# Minibinder variants against DNA polymerase III subunit beta

The target is DNA polymerase III subunit beta from Chromatiaceae, possibly a single domain of it.

Target sequence: MNVDEDNLLGRMVEVIVREVDPDAVILFGSRARGEAGPDSDVDLLVIDKGDFSMQRSRRLVAGWLYRKLAGFGVAKDLVLYSKDEVSRFAGSPNHLVARALREGRWLYERGA

Starting binder sequence: QNPVDAFEGSNGYSFFLDLQMRRAQVATTIEQVRALQRNVEAVARRTDDAEVRAEAESLLEVLAEDLAELEREAQ

In silico complex, binder last:
């Protein structure tokens, strides 16, 4: 991972934090494992501070973030989970959440 | 054949469910969500692993909310 990638990730995180105010943003997948090629997706787990509901649609929040991140020139894959869902699945070792918590690179954590 | 046929065992089912969750977050049509529901329901029927079944049931709850949202948008 190089300085240009770290700058890109930092700028993406600034957008996500501004738009969503999450509890955490975790890079996972091939880029987190150091196995990425130049065309690899940026895989991000965004842990929401609250719940998704009729008033805060998971699909619409994801769509909004994709639009705000469109100008960064990289393929991206965003996965949004609530804090309660993360707690529920953190102990399920095959679940994406548990793998990201264990193997991921923590780009942002509230209060850290 | 159902796409879940390519995935067996608890690890395979969990990977398949992760794919459905990612697709659910970008779904824009009722038809897309109903296809995801069928895929996740197939895992719930096939698995003998209680954790995998719990994952599938949780995702079915998400998909039910997504479907209700899309149905309201269509009105």
């Amino acid at each position: 991972m190089n300085v240009d990638e770290d700058n890109l990730l930092g700028r993406m995180v600034e957008v996500i934090v501004r738009e969503v105010d999450p509890d955490a943003v975790i890079l996972f997948g091939s880029r987190a494992r150091g196995e990425a090629g130049p065309d690899s997706d940026v895989d991000l787990l965004v842990i929401d501070k609250g719940d998704f509901s009729m008033q805060r649609s998971r699909r619409l929040v994801a769509g909004w973030l994709y639009r705000k991140l469109a100008g960064f020139g990289v393929a991206k894959d965003l996965v949004l989970y609530s804090k309660d869902e993360v707690s529920r699945f953190a102990g399920s070792p095959n679940h994406l959440v548990a793998r990201a918590l264990r193997e991921g690179r923590w780009l942002y954590e509230r209060g850290a | 054949q159902n796409p879940v046929d390519a995935f067996e065992g608890s690890n395979g089912y969990s990977f398949f469910l992760d794919l459905q969750m990612r697709r659910a977050q970008v779904a824009t049509t009722i038809e897309q969500v109903r296809a995801l529901q069928r895929n996740v329901e197939a895992v719930a029927r096939r698995t003998d692993d209680a954790e995998v079944r719990a994952e599938a049931e949780s995702l079915l709850e998400v998909l039910a909310e997504d479907l209700a949202e899309l149905e309201r948008e269509a009105q």

All structures and binding changes described here are computed predictions, not experimental observations.

1. D18F replaces the binder's Asp18, which lies against target Leu96, hydrogen-bonds to its backbone and forms a salt bridge with target Arg99. With this mutation, binding is expected to fall sharply relative to the starting design, which remains the incumbent, or best design so far. The variant has no reliable pose, probably because a phenyl ring can make neither polar interaction.

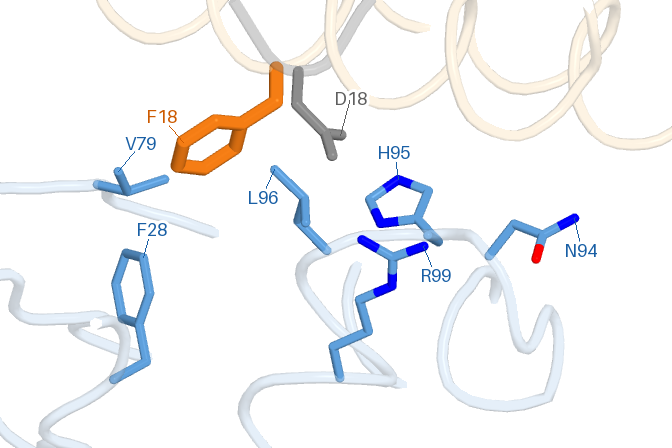
D18F near target Leu96 and Arg99, with the old side chain gray, the new one orange and target residues blue. Here and below, any dashes link polar atoms that lie close in one sampled model; some don't hold up in repeat predictions, and the text doesn't count them.

2. M21E and D66W change the binder's Met21, which rests on target Arg58 and Tyr81, and its Asp66, which rests on target Arg59. Predicted affinity is far lower than the incumbent's. In a shifted pose, the new glutamate hydrogen-bonds to target Tyr81 and His95, while the tryptophan meets target Arg58, Tyr81 and Glu85. Binder helix 1 loses packing against target Val79, Asn94 and Leu96, which may outweigh the new bonds.

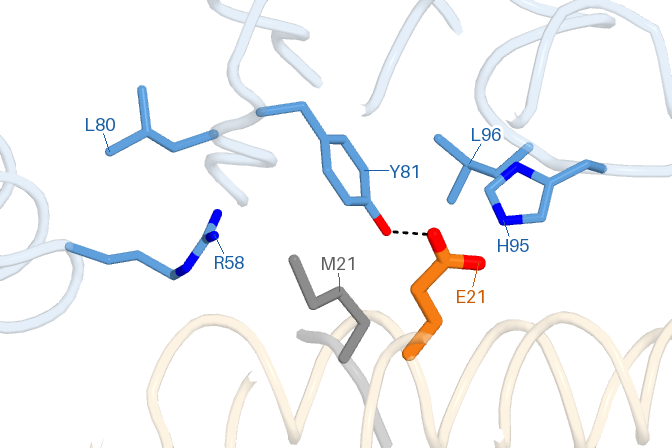
M21E beside target Arg58, Tyr81 and His95.

3. N11Y, E51D and E73R come together. Binder Asn11 grazes target Asn94, binder Glu51 grazes the target's Gly91 to Pro93 loop, and binder Glu73 forms a salt bridge with target Arg59. In the model, the combination seems highly unfavorable to binding. No dependable pose emerges. Facing Arg59 with another positive charge is a plausible cause, though this trial cannot separate the mutations.

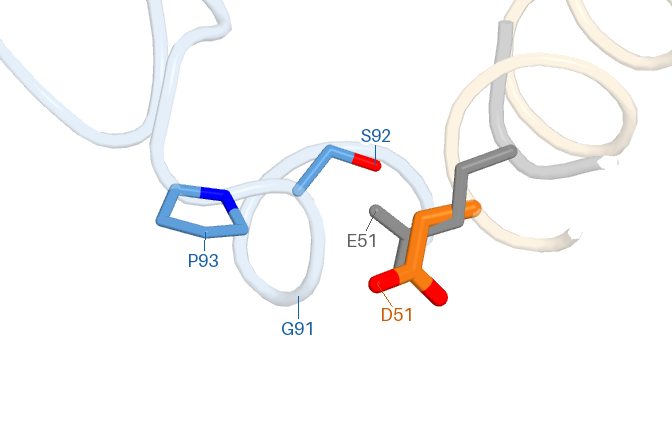
E51D beside target Gly91, Ser92 and Pro93.

4. N11H and R22Y alter binder Asn11, at the edge of target Asn94, and binder Arg22, which packs against target Phe28, Asp77 and Val79 and pairs with the charge of Asp77. I'd call this pair a heavy loser for predicted binding. Its placement is too uncertain to read contacts from. Losing the salt bridge may matter, but the histidine could also contribute.

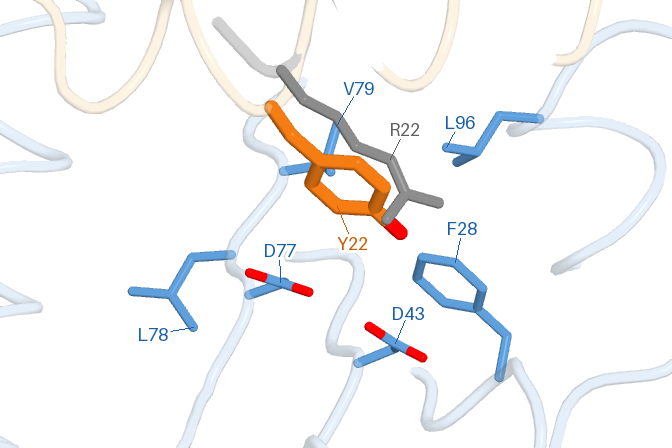
R22Y among target Phe28, Asp43, Asp77 and Val79.

5. A54D puts an acid at the binder's Ala54, a helix 3 residue that only brushes target Arg88. Once it is in place, binding is expected to increase relative to the incumbent. The aspartate forms a salt bridge with Arg88, and binder Glu51 settles against target Ser92. Giving a nearby positive charge a partner likely explains the gain. A54D is carried forward.

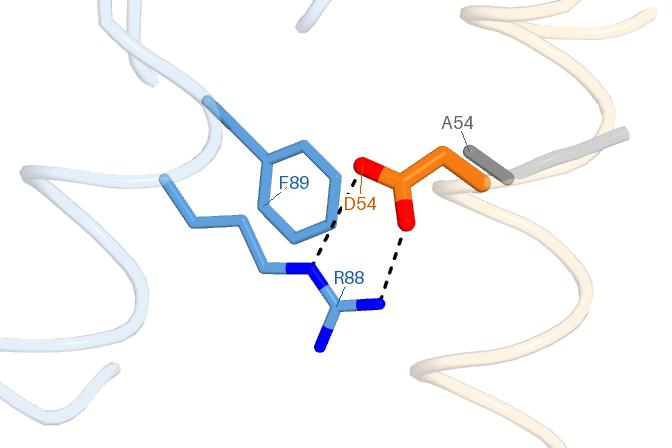
A54D beside target Arg88 and Phe89.

6. Q25W and E69S change two polar binder residues. Gln25 lies against target Arg58, Val79 and Leu80 and hydrogen-bonds to the Leu80 backbone, while Glu69 hydrogen-bonds to target Ser57 and forms a salt bridge with target Arg59. The variant's computed affinity is far below the incumbent's. It cannot be placed with confidence. The indole may be too bulky for the site, and serine gives up the charge that complements Arg59.

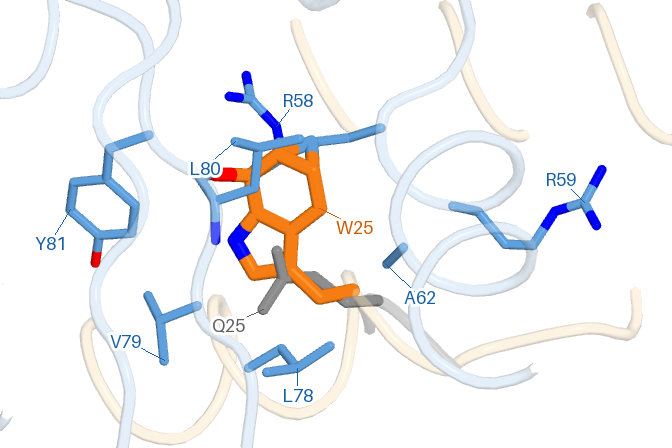
Q25W among target Arg58, Val79 and Leu80.

7. S10P replaces the binder's Ser10, in faint contact with target Asn94. The mutation seems inconsequential for predicted binding, and the incumbent stays. Proline makes the same marginal contact, suggesting that the serine hydroxyl adds little here.

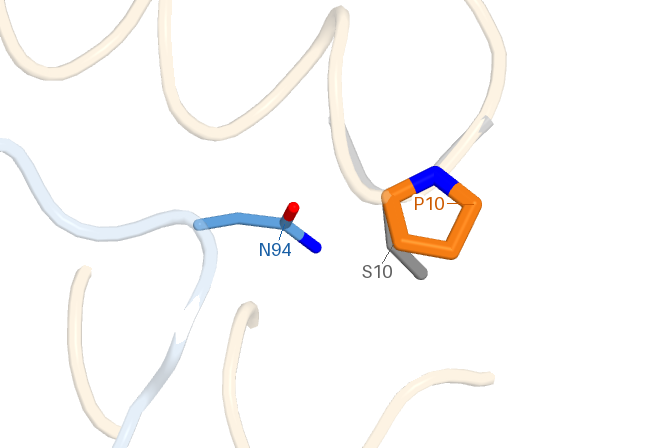
S10P near target Asn94.

8. M21V and E65M alter binder Met21, packed against target Arg58 and Tyr81, and binder Glu65, which touches target Ser53 and hydrogen-bonds to the backbone of target Met54. I'd call the pair a loser for modelled binding, by a wide margin. The new methionine lies on Ser53 and Met54 without that bond, the valine hardly reaches Tyr81, and binder Gln25 loses its packing on target Leu80. Valine is probably too short, although the lost hydrogen bond may share the blame.

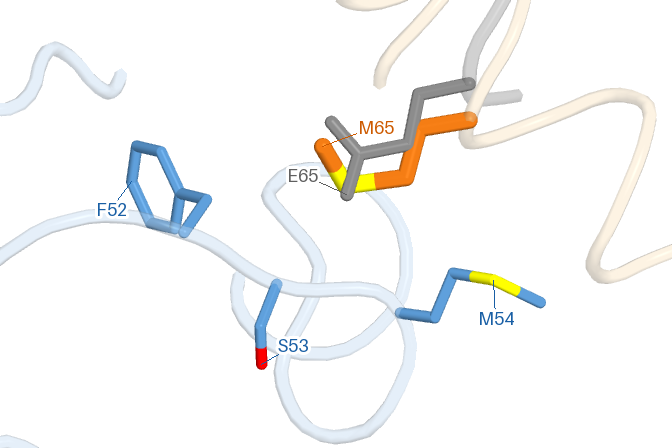
E65M beside target Phe52, Ser53 and Met54.

9. D66Y and E69M remove two binder acids: Asp66, which leans on target Arg59, and Glu69, which pairs with that arginine and hydrogen-bonds to target Ser57. With both mutations, binding is expected to drop steeply from the incumbent's level. There is no trustworthy pose. The likely cost is the loss of negative charge around Arg59, perhaps compounded by added bulk.

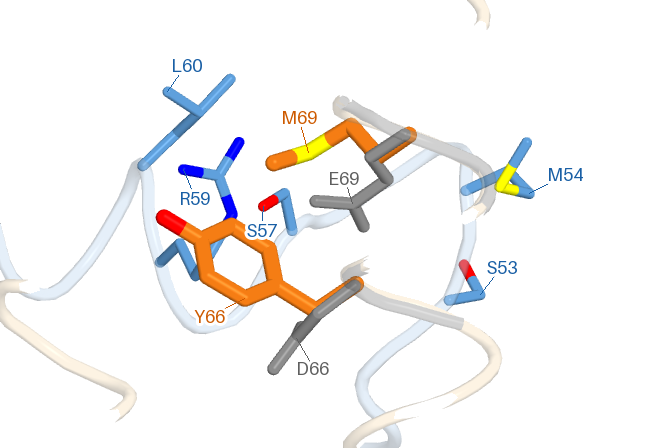
E69M and D66Y near target Ser57 and Arg59, with the variant laid onto the earlier design's pose.

10. S14N, L70Y and E73R change the binder's Ser14, which sits against target Asn94, and its Leu70 and Glu73, which meet target Arg59 through packing and a salt bridge respectively. Affinity is predicted to be much lower than the incumbent's. The model finds no convincing pose. Charge reversal beside Arg59 is again a suspect, but the other mutations are not cleared.

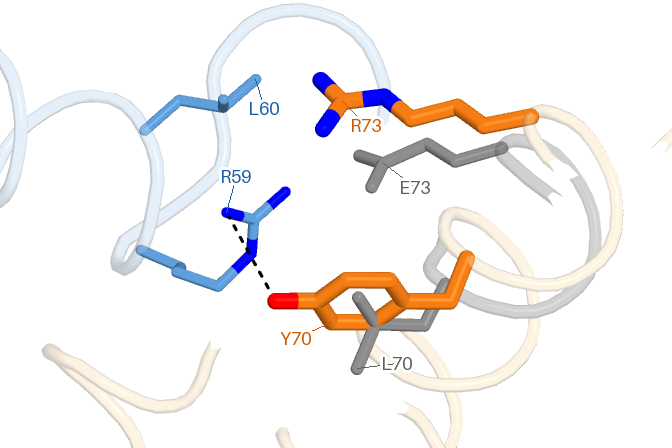
E73R and L70Y beside target Arg59 and Leu60.

11. E73K alone reverses the charge of binder Glu73, a salt-bridge partner of target Arg59. Placed in the incumbent, it seems strongly unfavorable to predicted binding. No pose is reliable, presumably because attraction has become repulsion. A positive residue here is thus enough for a large computed loss, which supports the suspicion about E73R.

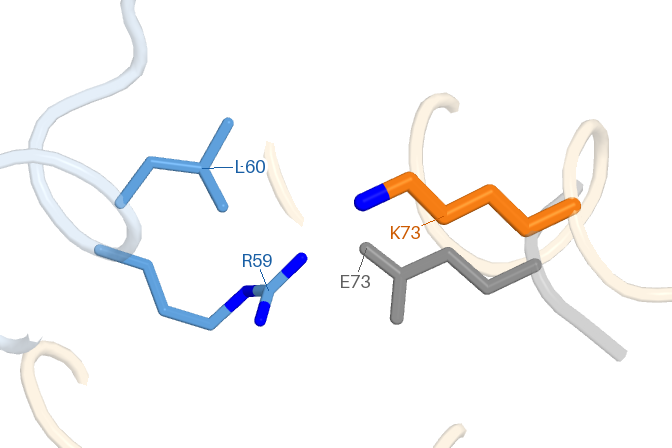
E73K beside target Arg59 and Leu60.

12. M21K and R72L replace binder Met21, which contacts target Arg58 and Tyr81, and binder Arg72, which contacts target Met54. I'd call this variant a major loser for computed binding. The leucine keeps the Met54 contact, but the pose shifts and the lysine only skims target Asp77. Binder helix 1 loses packing on target Phe28, Asn94 and Leu96. A positive charge is probably unwelcome in the site next to Arg58.

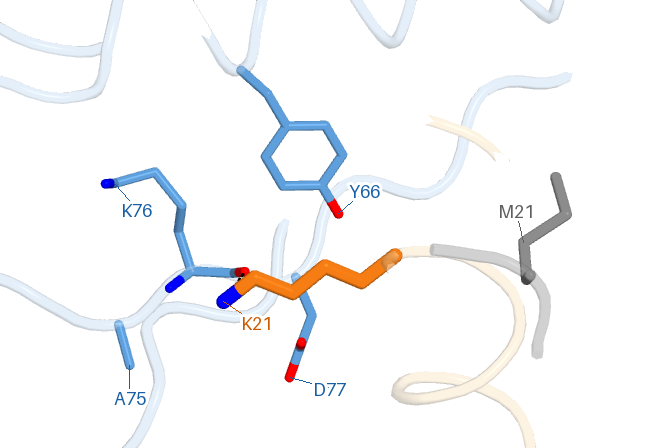
M21K near target Tyr66 and Asp77, with the earlier binder laid onto the variant's pose.

13. N11A and R22K alter binder Asn11, which brushes target Asn94 and Arg99, and binder Arg22, which packs against target Phe28, Asp77 and Val79 and forms salt bridges with target Asp43 and Asp77. Once both are made, binding is expected to rise above the incumbent's. Lysine keeps Val79 and the Asp77 bridge, alanine still brushes Asn94, and binder Asp18 regains its hydrogen bond to the target's Leu96 backbone. Smaller side chains that preserve the charge may let helix 1 seat better, though neither mutation can take sole credit. Both are carried forward.

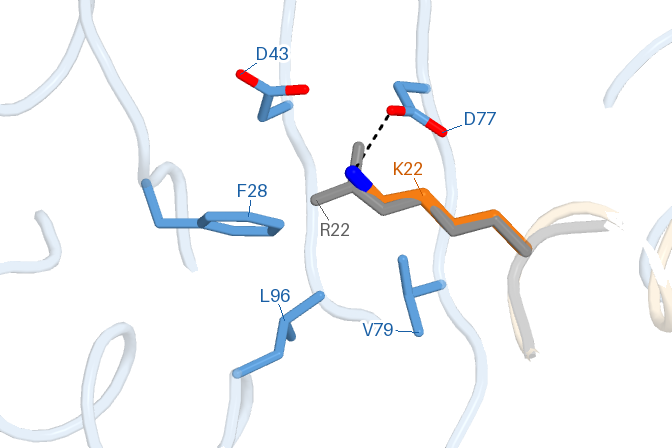
R22K among target Phe28, Asp43, Asp77 and Val79.

14. Q25M and A64E change binder Gln25, which contacts target Arg58, Val79 and Leu80 and bonds to the Leu80 backbone, and binder Ala64, which has no lasting target contact. Predicted affinity is similar to the incumbent's, so neither is kept. The glutamate stays clear of the target, and the methionine preserves the packing without the hydrogen bond. Binder Ala27 loses its backbone bond to target Arg59, but added packing elsewhere on target Phe28, Arg58 and Val79 may compensate.

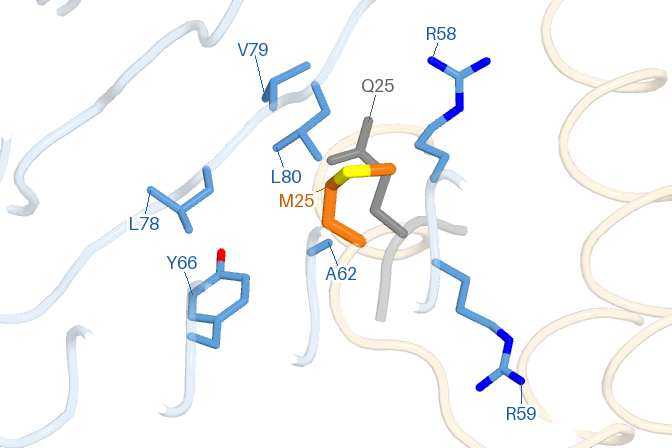
Q25M among target Arg58, Arg59, Val79 and Leu80.

15. S14Q, K22Y and R72I come together. Binder Ser14 touches target Asn94 and bonds to its backbone, binder Lys22 lies on target Val79 and pairs with target Asp77, and binder Arg72 rests on target Met54. The set seems unfavorable to modelled binding. Glutamine hydrogen-bonds to Asn94, isoleucine keeps Met54, and tyrosine spreads over target Asp77, Leu78, Val79 and Leu96. Gains elsewhere, including a salt bridge from binder Glu61 to target Arg88, apparently fail to repay the loss of the Asp77 bridge and of binder Asp18's bond to the Leu96 backbone.

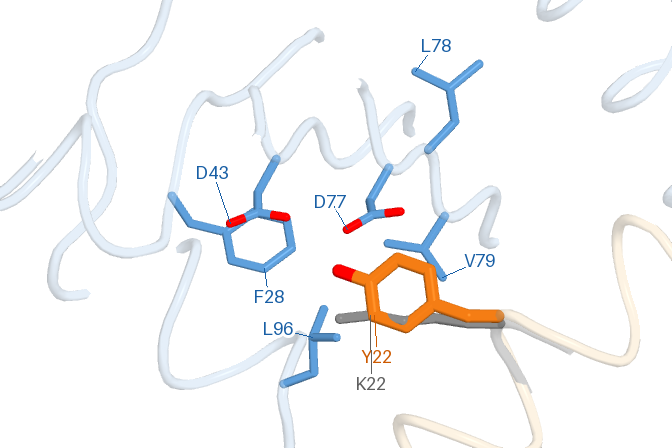
K22Y among target Asp77, Leu78, Val79 and Leu96.

16. L70Q puts a polar side chain in place of binder Leu70, which lies against target Arg59. I'd call it a severe loser for predicted binding. Glutamine still touches Arg59, but binder Ala27 loses its backbone bond to that residue and binder Gln25 its packing on target Leu80. Leucine may better support the arginine's aliphatic stem, although the contacts do not explain so large a loss.

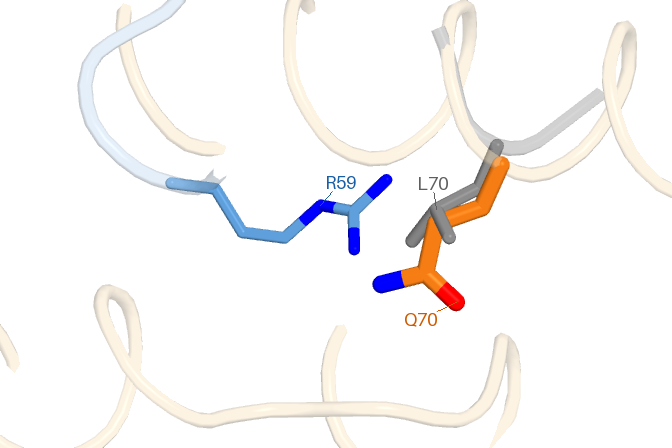
L70Q beside target Arg59.

17. A24Q and E73R change two binder neighbors of target Arg59: Ala24, which scarcely reaches it, and Glu73, which forms a salt bridge with it. With these mutations, binding is expected to decrease greatly relative to the incumbent. The pose is uncertain. The result matches every other trial with a positive residue at binder position 73, so it says little about the glutamine.

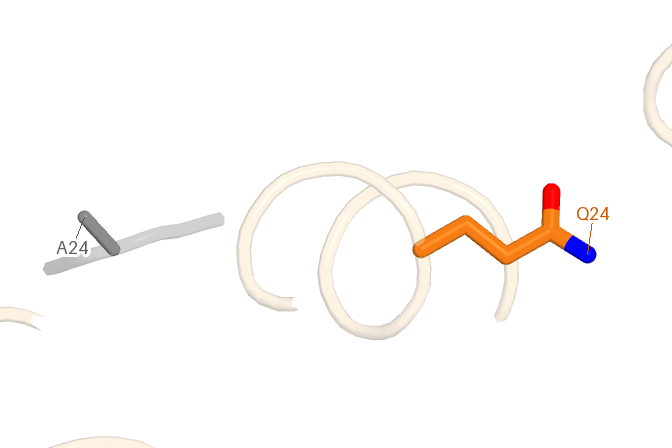
A24Q with the variant laid onto the earlier design's pose and no target residue close enough to draw.

18. E61Y replaces binder Glu61, in only slight contact with target Arg88. Computed affinity is far lower than the incumbent's. No credible pose results, and so light a contact does not explain why. Longer-range attraction to Arg88 may matter, or the ring may fit poorly.

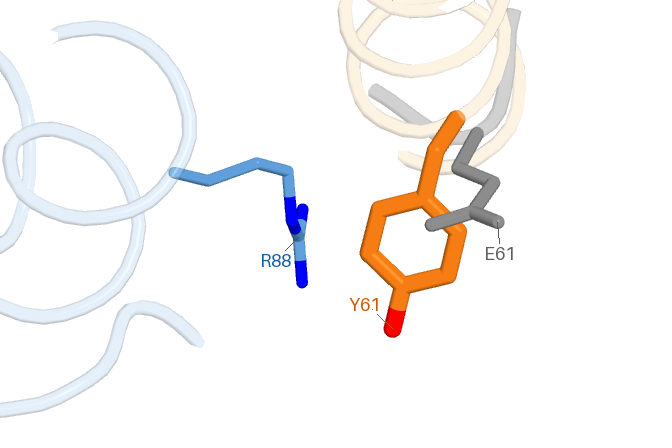
E61Y near target Arg88.

19. S10A, Q25M and E51D come together. Binder Ser10 grazes target Asn94, binder Gln25 packs against target Arg58, Val79 and Leu80 and bonds to the Leu80 backbone, and binder Glu51 rests on target Ser92. Placed in the incumbent, the set seems favorable to predicted binding. Each new side chain keeps its predecessor's neighbors, though the Leu80 bond is gone. Binder Met21, Lys22 and Asp54 gain packing on target Val79, Phe28 and Phe89 respectively, while binder Lys22, Ala27 and Glu55 lose contacts with target Val79, Arg59 and Phe89. The rearranged packing may fit better, but no single mutation earns the credit, and Q25M was level when paired with A64E. All three are carried forward.

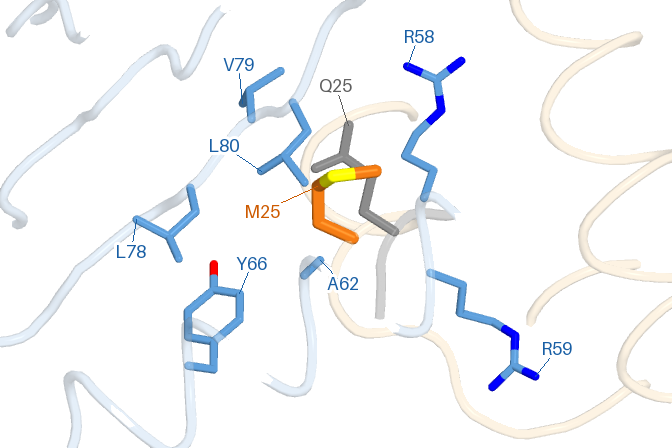
Q25M beside target Arg58, Val79 and Leu80.

The best design is the trial 19 variant, carrying S10A, N11A, R22K, Q25M, E51D and A54D. It ranks far above the start in predicted binding, and its interface is modelled with confidence.

Final binder sequence: QNPVDAFEGAAGYSFFLDLQMKRAMVATTIEQVRALQRNVEAVARRTDDADVRDEAESLLEVLAEDLAELEREAQ

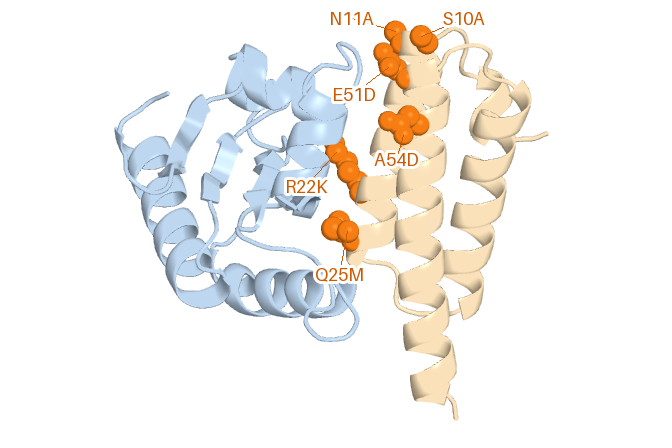
The whole final complex, with the target pale blue, the binder pale orange and the side chains that differ from the start as orange spheres.

On binder helix 3, the predictions favor acids facing the target's arginines. Binder Asp66, Glu69 and Glu73 surround target Arg59, with nonpolar binder Leu70 packed alongside. Binder Asp54 pairs with target Arg88, and binder Glu61 is worth keeping despite its slight contact. Single mutations support the choices at positions 54, 61, 70 and 73, while the case for 66 and 69 rests on combinations.

On binder helix 1, they favor Asp18 for bonding to the target's Leu96 backbone, and a long, uncharged Met21 against target Arg58, Val79 and Tyr81. Binder position 22 suits a positive residue near target Asp43 and Asp77, and position 25 takes flexible glutamine or methionine against the target strand at Val79 and Leu80. The evidence for 21, 22 and 25 also comes from combined mutations.

The predictions argue most clearly against a positive charge at binder position 73, glutamine at 70, and the aromatic residues tried at 18 and 61. With less certainty, they also disfavor short or charged residues at 21, loss of the acid at 69, and bulky rings at 22, 25 and 66.